# Swapping side chains on a minibinder for D-dopachrome decarboxylase

The target was D-dopachrome decarboxylase from Stichopus japonicus.

Target sequence: MPLIFITTNLSKDKVPDNFISEFAEEVAHIMKKPIQVVTVAIRTDVQMFRFGSTDPAAVVMVRDLQPFDNPERNKKTSSGIINFVVEGLKLSPNRINTVMLPEDANCIGLGDGSLLSEKQH

Starting binder sequence: SEEEEDLAEFLNDVAFILGPEAKEGLYKRYLKSGLTPDDTIDVANAAFKKAHEKGQETAEGFLSFFDEAAAVKRAEKAQ

A model of the two together, with the target as the first chain:
Amino acid sequence: MPLIFITTNLSKDKVPDNFISEFAEEVAHIMKKPIQVVTVAIRTDVQMFRFGSTDPAAVVMVRDLQPFDNPERNKKTSSGIINFVVEGLKLSPNRINTVMLPEDANCIGLGDGSLLSEKQH
Amino acid sequence: SEEEEDLAEFLNDVAFILGPEAKEGLYKRYLKSGLTPDDTIDVANAAFKKAHEKGQETAEGFLSFFDEAAAVKRAEKAQ
């Protein structure tokens, strides 16, 4: 159940109108998940400091039910996400990184009041 | 293989979204199709998109759109 958050100091008007839907499709492709279980969001206009400056930057938080314990696969996942965001938002590739963190199905609550762990089999 | 594990996890997600009939139906189609696990996932995501666009987000609608897209994919590979 991929959950992807972009945080950036770019202003909202630098984000193309179709960026978020196209990003969701690309995440589904990269992570090999149904698009129906992908959530993506972007927060713009955030104050950021990175590698000595406040120049345009972004951090991408990548959450999924996998352990992220395969560095070669993590590199491919990260590279695919970074390349899409760099091209879509016109960022320098040295001003962006991912952080990949496992989810726990016991820690994901659903709208019907159940936990995701209660629906996995 | 890694690709087969990805498909197994994808199938579990399909069951979560559309129920066990969709999972079983997709797996049977994968076995008959000659598509790789990765190609099966890509075709299935095209089917999800089509099912949403047509308002047919059911196991039956999804599997119908999967069959359509898989037939095109197999024809391309035969050339």

Each reported effect rests on a model's assessment of a predicted interface, so structures and outcomes alike were computed, not measured.

## 1. E57T

With E57T, predicted binding was essentially unchanged. The binder's E57 sat in a loop and only grazed the target's Q36, and the shorter threonine made no lasting contact at all. Giving up such a marginal touch apparently cost little. The starting sequence remained the working design.

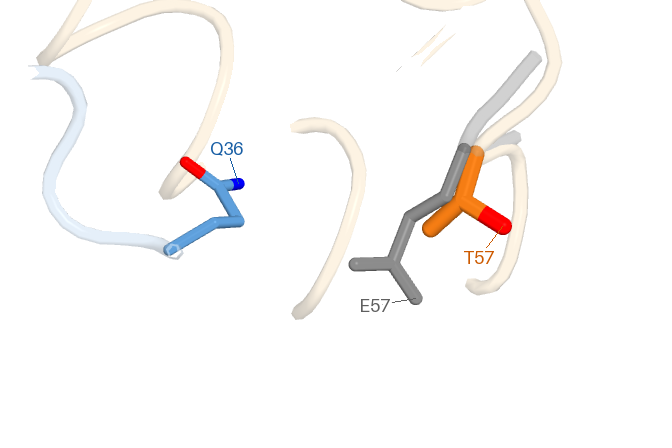
E57T near the target's Q36, with the old side chain in gray, the new one in orange and the target in blue. In every panel, a dashed line is a polar contact in that particular model; the text goes by what most predictions agree on, which may be fewer bonds.

## 2. H52K

H52K improved predicted binding. Neither histidine nor lysine at this position in the binder's helix 3 had a consistent partner on the target. Elsewhere, the binder's D13 and F16 gained contacts with the target's V37 and M1, respectively, while its D42 and N45 lost hydrogen bonds to the target's H29 and the backbone of I35. These mixed shifts offered no clear explanation. The variant became the working design.

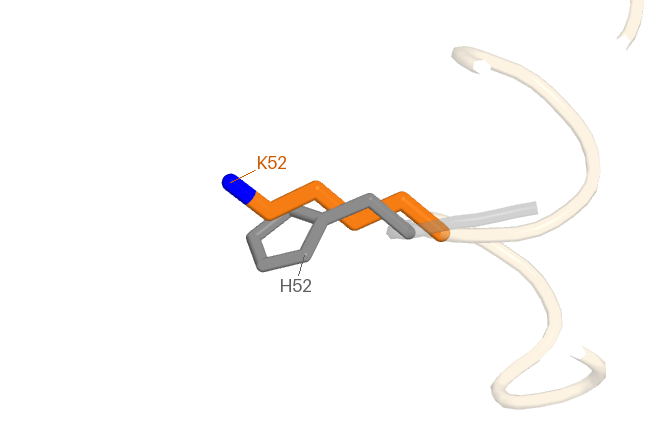
H52K, with no target residue close enough to be drawn.

## 3. E2K

Predicted binding was weaker after E2K. In helix 1, the binder's E2 had rested against the target's R73 and formed a salt bridge with it. Lysine still reached R73, but now placed a positive charge beside both that arginine and the target's K32.

Trading attraction for repulsion was the likely cause, and a new salt bridge from the binder's E9 to R73 did not make up for it. The swap was dropped.

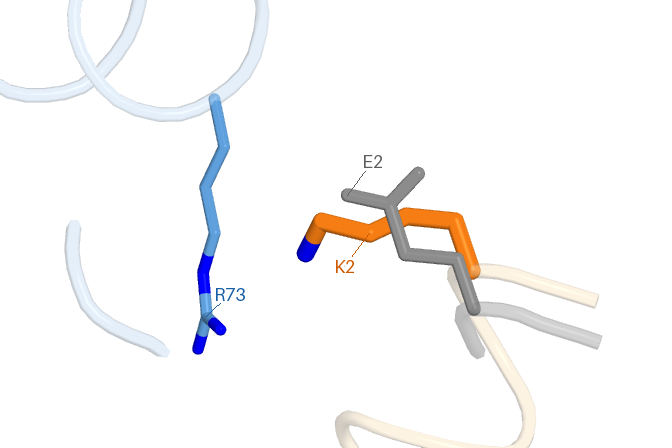
E2K beside the target's R73.

## 4. D6A + F10Y + D38S + F48L

The combination D6A + F10Y + D38S + F48L reduced predicted binding. In helix 1, the binder's D6 had formed salt bridges with the target's K32 and R73, which alanine merely brushed. Tyrosine at position 10 kept the phenylalanine's contacts with the target's K33 and P34. In helix 3, D38S replaced another salt bridge to K32 with a hydrogen bond, and F48L held on to P34 but lost the target's Q36.

The binder's E2 also switched its salt bridge from the target's R73 to K76, and its D13 lost one to K33. Poorer charge pairing and thinner packing could both have contributed, though no single swap could be blamed. None was kept.

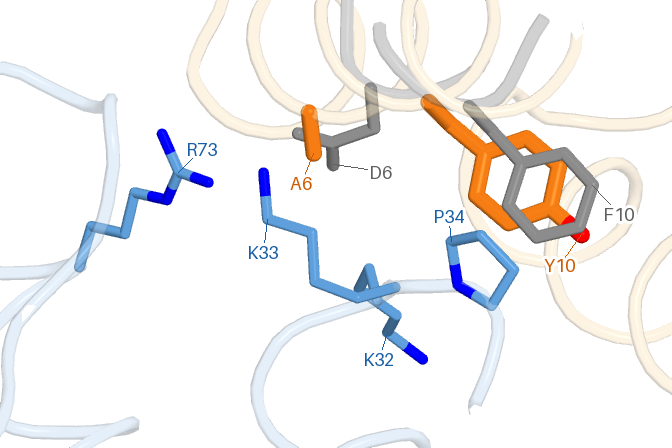
F10Y and D6A with the target's K32, K33, P34 and R73.

## 5. F10W + A15V

F10W + A15V made predicted binding much weaker. Both swaps enlarged side chains in helix 1. Tryptophan lay against the target's K33 and P34, as phenylalanine had. Alanine had skimmed the target's H121, and valine added only a faint touch of K119.

The binder's E2 and D6 both lost their salt bridges to the target's R73, although its E9 gained one and its F16 reached the target's L65 and Q120. The extra bulk may have nudged the helix into a less favorable position. The working design stayed as it was.

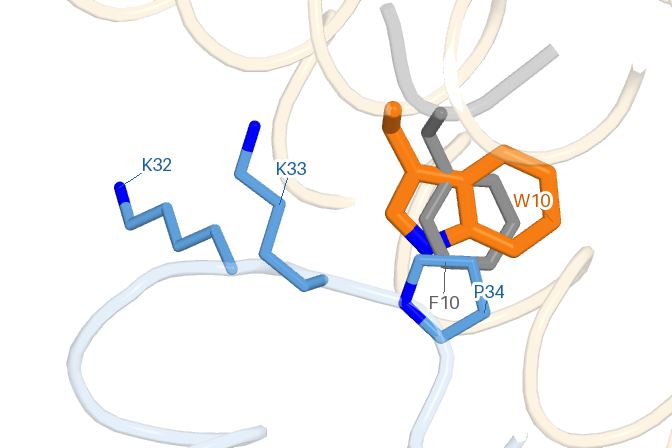
F10W beside the target's K32, K33 and P34.

## 6. E9I + I17V

For E9I + I17V, predicted binding was reduced. The binder's E9, in helix 1, had paired with the charge of the target's K33, something isoleucine cannot do. Farther along the helix, I17 had spanned the target's P34, Q36 and V37, whereas valine, one carbon smaller, reached only Q36. Either the missing salt bridge or the lost hydrophobic contact might have mattered, and both swaps were discarded.

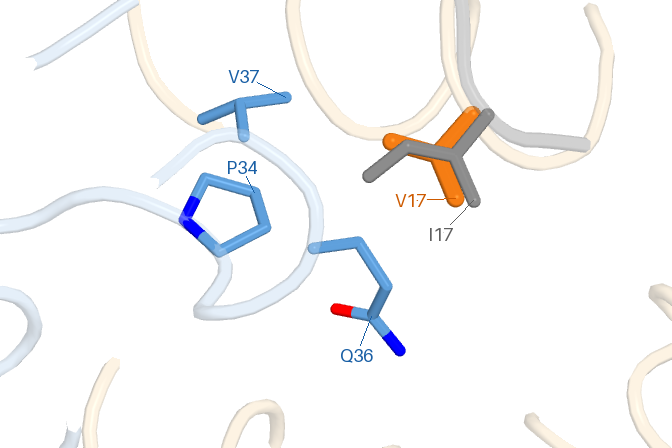
I17V with the target's P34, Q36 and V37.

## 7. D38Q

D38Q left predicted binding about where it was. The binder's D38, in helix 3, had made a salt bridge with the target's K32. The longer, neutral glutamine hydrogen bonded to K32 instead, and also settled against the target's H29, bonding to both its side chain and its backbone.

The binder's D42 and N45 regained their earlier hydrogen bonds, but its D6 and E9 lost salt bridges to the target's K32 and K33, respectively. Gains and losses seemed to cancel, and the working design kept D38.

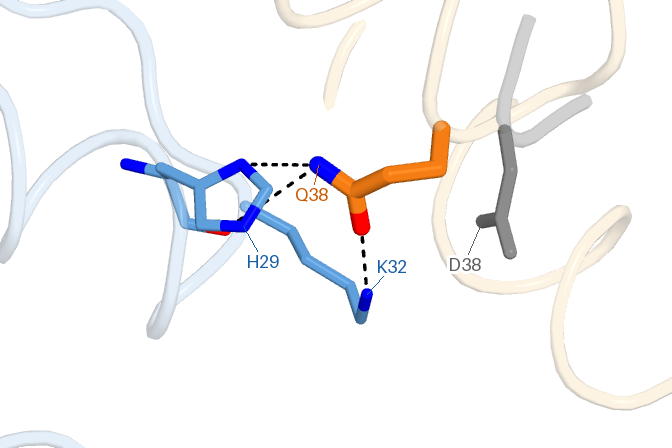
D38Q next to the target's H29 and K32.

## 8. F48Y + K49A

Predicted binding fell with F48Y + K49A, two neighboring swaps in helix 3. Tyrosine preserved the phenylalanine's contacts with the target's P34 and Q36, while alanine gave up the lysine's light touch on the target's E25.

Such small changes did not readily explain the result. The added hydroxyl may have been poorly accommodated, or the positive charge near E25 may have helped even at a distance. Neither swap was carried forward.

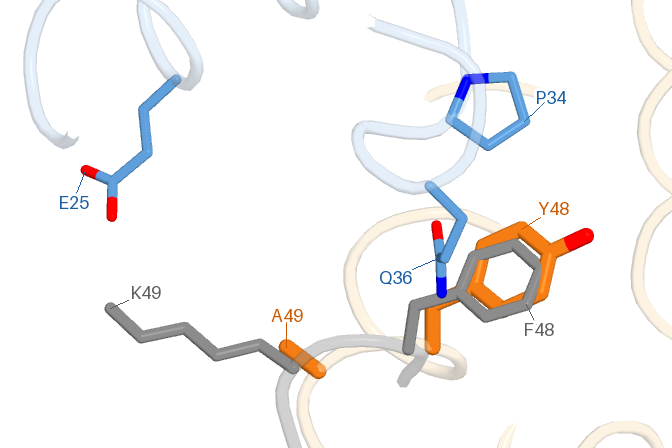
F48Y and K49A with the target's E25, P34 and Q36.

## 9. D13W + P20E

D13W + P20E gave stronger predicted binding. The binder's D13, in helix 1, had formed a salt bridge with the target's K33 and touched P34 and V37. Tryptophan gave up the charge pair but stayed in contact with all three, and extended to the target's M1, L65 and L116. In helix 2, P20 had no regular partner, and glutamate only grazed the target's H121.

The binder's F16 lost its contact with M1, while its D42 and N45 recovered their hydrogen bonds to the target's H29 and the backbone of I35. A large ring covering a mostly nonpolar patch was a plausible source of the gain, but replacing the proline could also have helped. Both swaps entered the working design.

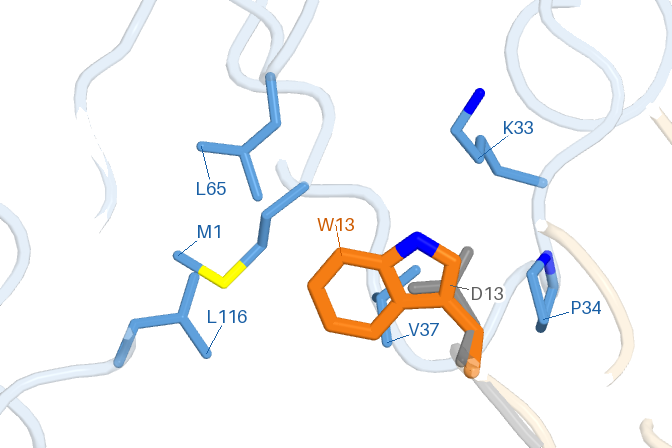
D13W among the target's M1, K33, P34, V37, L65 and L116.

## 10. E9A + W13D + N45H + R74K

With E9A + W13D + N45H + R74K, predicted binding was roughly unchanged. Alanine at binder position 9 lost the salt bridge to the target's K33, but the restored D13 supplied one, while giving up the tryptophan's reach to M1, L65 and L116. In helix 3, N45 had hydrogen bonded to the backbone of the target's K33 and I35. Histidine kept the first bond and also met the target's H29 through packing and a hydrogen bond. Position 74, in helix 4, stayed clear of the target.

Evidently neither E9 nor W13 was indispensable in this combination, perhaps because the new contacts compensated. The working design was retained, tryptophan included.

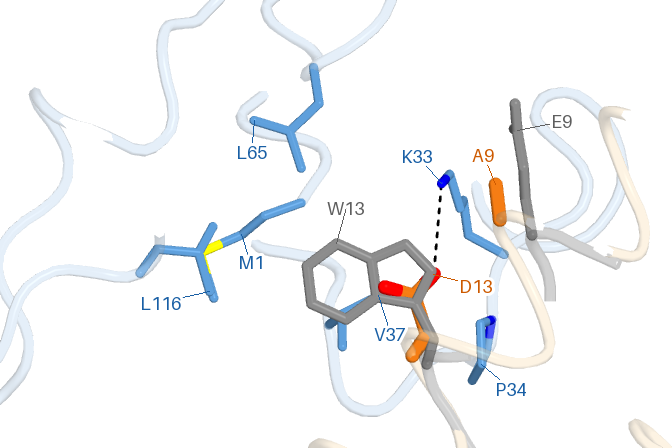
W13D and E9A with the target's M1, K33, P34, V37, L65 and L116.

## 11. N12S

N12S made no appreciable difference to predicted binding. Although it sat next to W13 in the binder's helix 1, neither asparagine nor serine engaged the target in any sustained way. That probably explained why one small polar residue served as well as the other. N12 stayed.

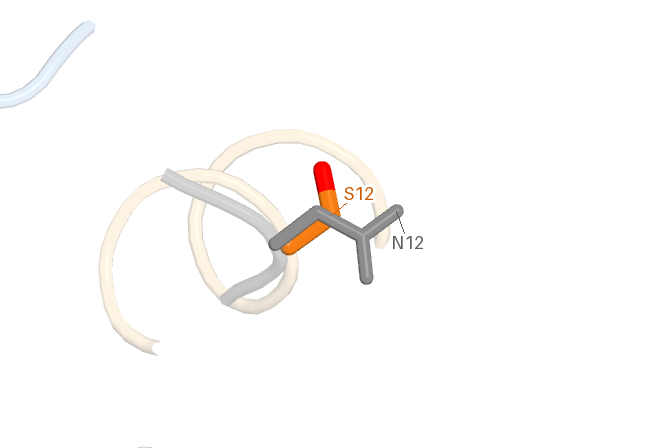
N12S, with no target residue within drawing range.

## 12. E2S + I17K + D38F + N45T

Predicted binding dropped sharply with E2S + I17K + D38F + N45T. The model could not place this variant reliably, so its new contacts were unknown.

The swaps removed the binder acids that had paired with the target's R73 and K32. They also put a charge where I17 had covered the target's P34, Q36 and V37, and replaced the asparagine that had bonded to the backbone of that same loop. Disturbing helices 1 and 3 together may have been too much, and the variant was set aside.

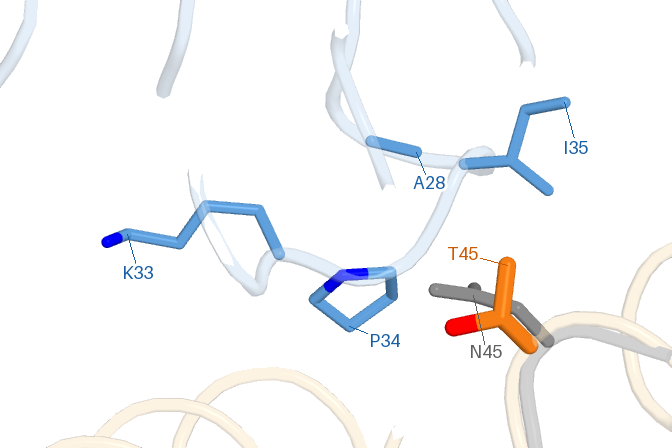
N45T, with the variant laid onto the earlier design's pose, near the target's A28, K33, P34 and I35.

## 13. E2V + D6V + F10R + D42E

E2V + D6V + F10R + D42E greatly reduced predicted binding and left the binder's placement uncertain. Its E2 and D6 had supplied salt bridges to the target's R73, with D6 also pairing with K32, and valines could provide neither. Arginine introduced a positive charge where F10 had lain against the target's K33 and P34. D42E lengthened the side chain that had hydrogen bonded to the target's H29.

Making helix 1 more positive opposite a basic surface was a likely problem, though the swaps were not tested separately. All were dropped.

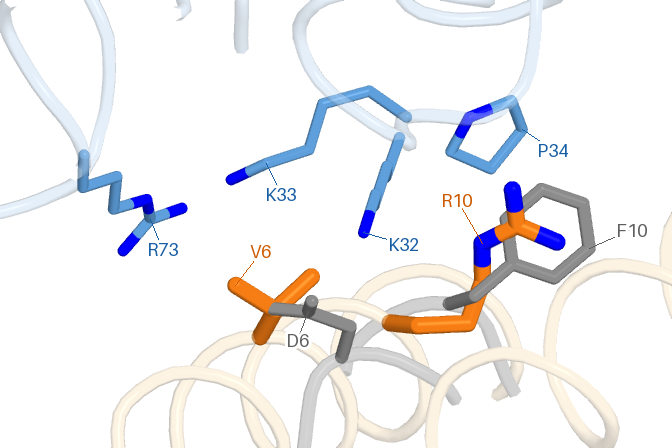
D6V and F10R with the target's K32, K33, P34 and R73.

## 14. G25K + K28E + V43P + A71E

G25K + K28E + V43P + A71E strengthened predicted binding. Binder positions 25 and 28 lay in helix 2, position 43 in helix 3 and position 71 in helix 4, and none had a persistent target contact before or after.

The binder's N45 gained packing against the target's I35, and its F16 lost contact with V37, too little to account for the result. An indirect effect on the binder's shape or overall charge was possible. Proline usually disrupts helices, so V43P was no general recipe. All four swaps joined the working design.

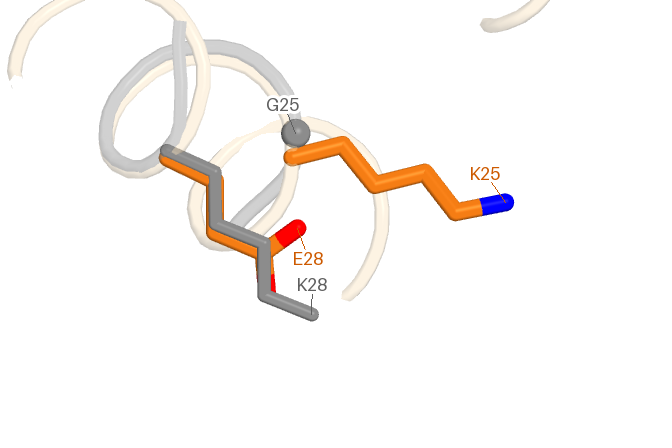
G25K and K28E, with no target residue near enough to be shown.

## 15. F10N + I17V + D42E + F48A

Predicted binding was far weaker for F10N + I17V + D42E + F48A, and no dependable arrangement of the complex emerged. The binder's F10, I17 and F48 had all pressed against the target's P34, and each was replaced by something smaller. D42E also altered a partner of the target's H29. Stripping so much hydrophobic surface from around one proline plausibly undermined the fit, and the variant was not kept.

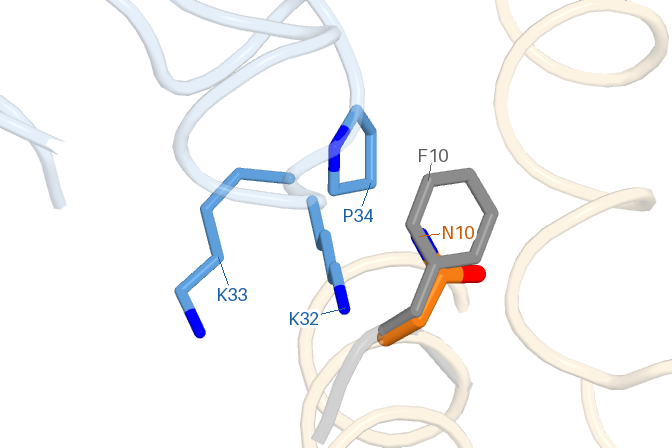
F10N near the target's K32, K33 and P34.

## 16. W13Y + F16L + I17Y + F48I

W13Y + F16L + I17Y + F48I brought a large reduction in predicted binding, with a placement too uncertain for new contacts to be read. The swaps shrank the binder's W13 over the target's nonpolar patch, and removed the rings of F16, beside the target's L116 and K119, and F48, beside P34 and Q36. They also put a bulky tyrosine in place of I17.

The replacements were still largely hydrophobic, which suggested that shape mattered as well as greasiness. The working design was left intact.

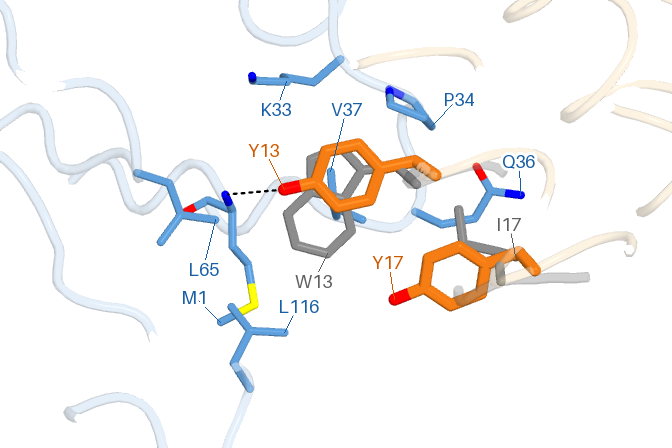
W13Y and I17Y with the target's M1, K33, P34, Q36, V37, L65 and L116.

## What the predictions favor

The best design was variant 14, which carried D13W + P20E + G25K + K28E + V43P + H52K + A71E. Its predicted binding was far stronger than that of the start, and its interface was modelled with confidence.

Final binder sequence: SEEEEDLAEFLNWVAFILGEEAKEKLYERYLKSGLTPDDTIDPANAAFKKAKEKGQETAEGFLSFFDEAAEVKRAEKAQ

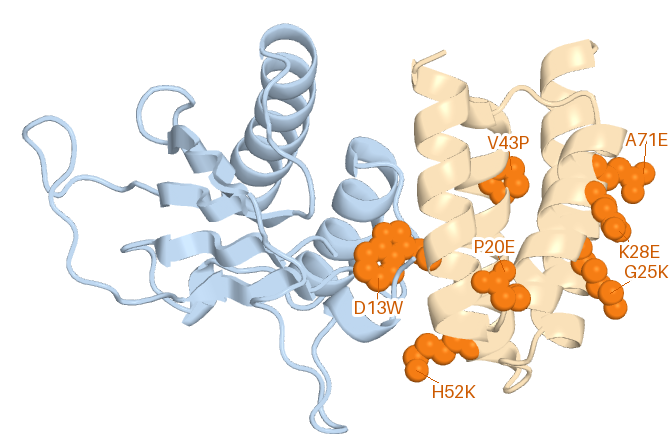
The final complex, with the target in pale blue, the binder in pale orange and side chains that differ from the start as orange spheres.

The predictions favored a binder whose helices 1 and 3 enclose the target's loop from K32 to V37. The binder's F10, W13, I17 and F48 surrounded the target's P34, with W13 extending to M1, L65 and L116, and F16 lying against L116 and K119. Every variant that replaced F10, I17 or F48 had weaker predicted binding, though always alongside other swaps. Position 13 was more forgiving, accepting aspartate in one combination.

Around that core, the predictions favored acids facing the target's K32, K33 and R73, supplied by the binder's E2, D6, E9 and D38. Glutamine served about as well at position 38. Along helix 3, I41 rested against the target's K32, D42 hydrogen bonded to H29, N45 bonded to the loop's backbone, and K49 paired with E25. Some gains came from positions with no direct contact, for reasons that remained unclear.

The patterns to avoid, by these predictions, were a positive charge at binder position 2, removing several acids opposite the target's basic patch, and reshaping several of the hydrophobic side chains around the target's P34 at once.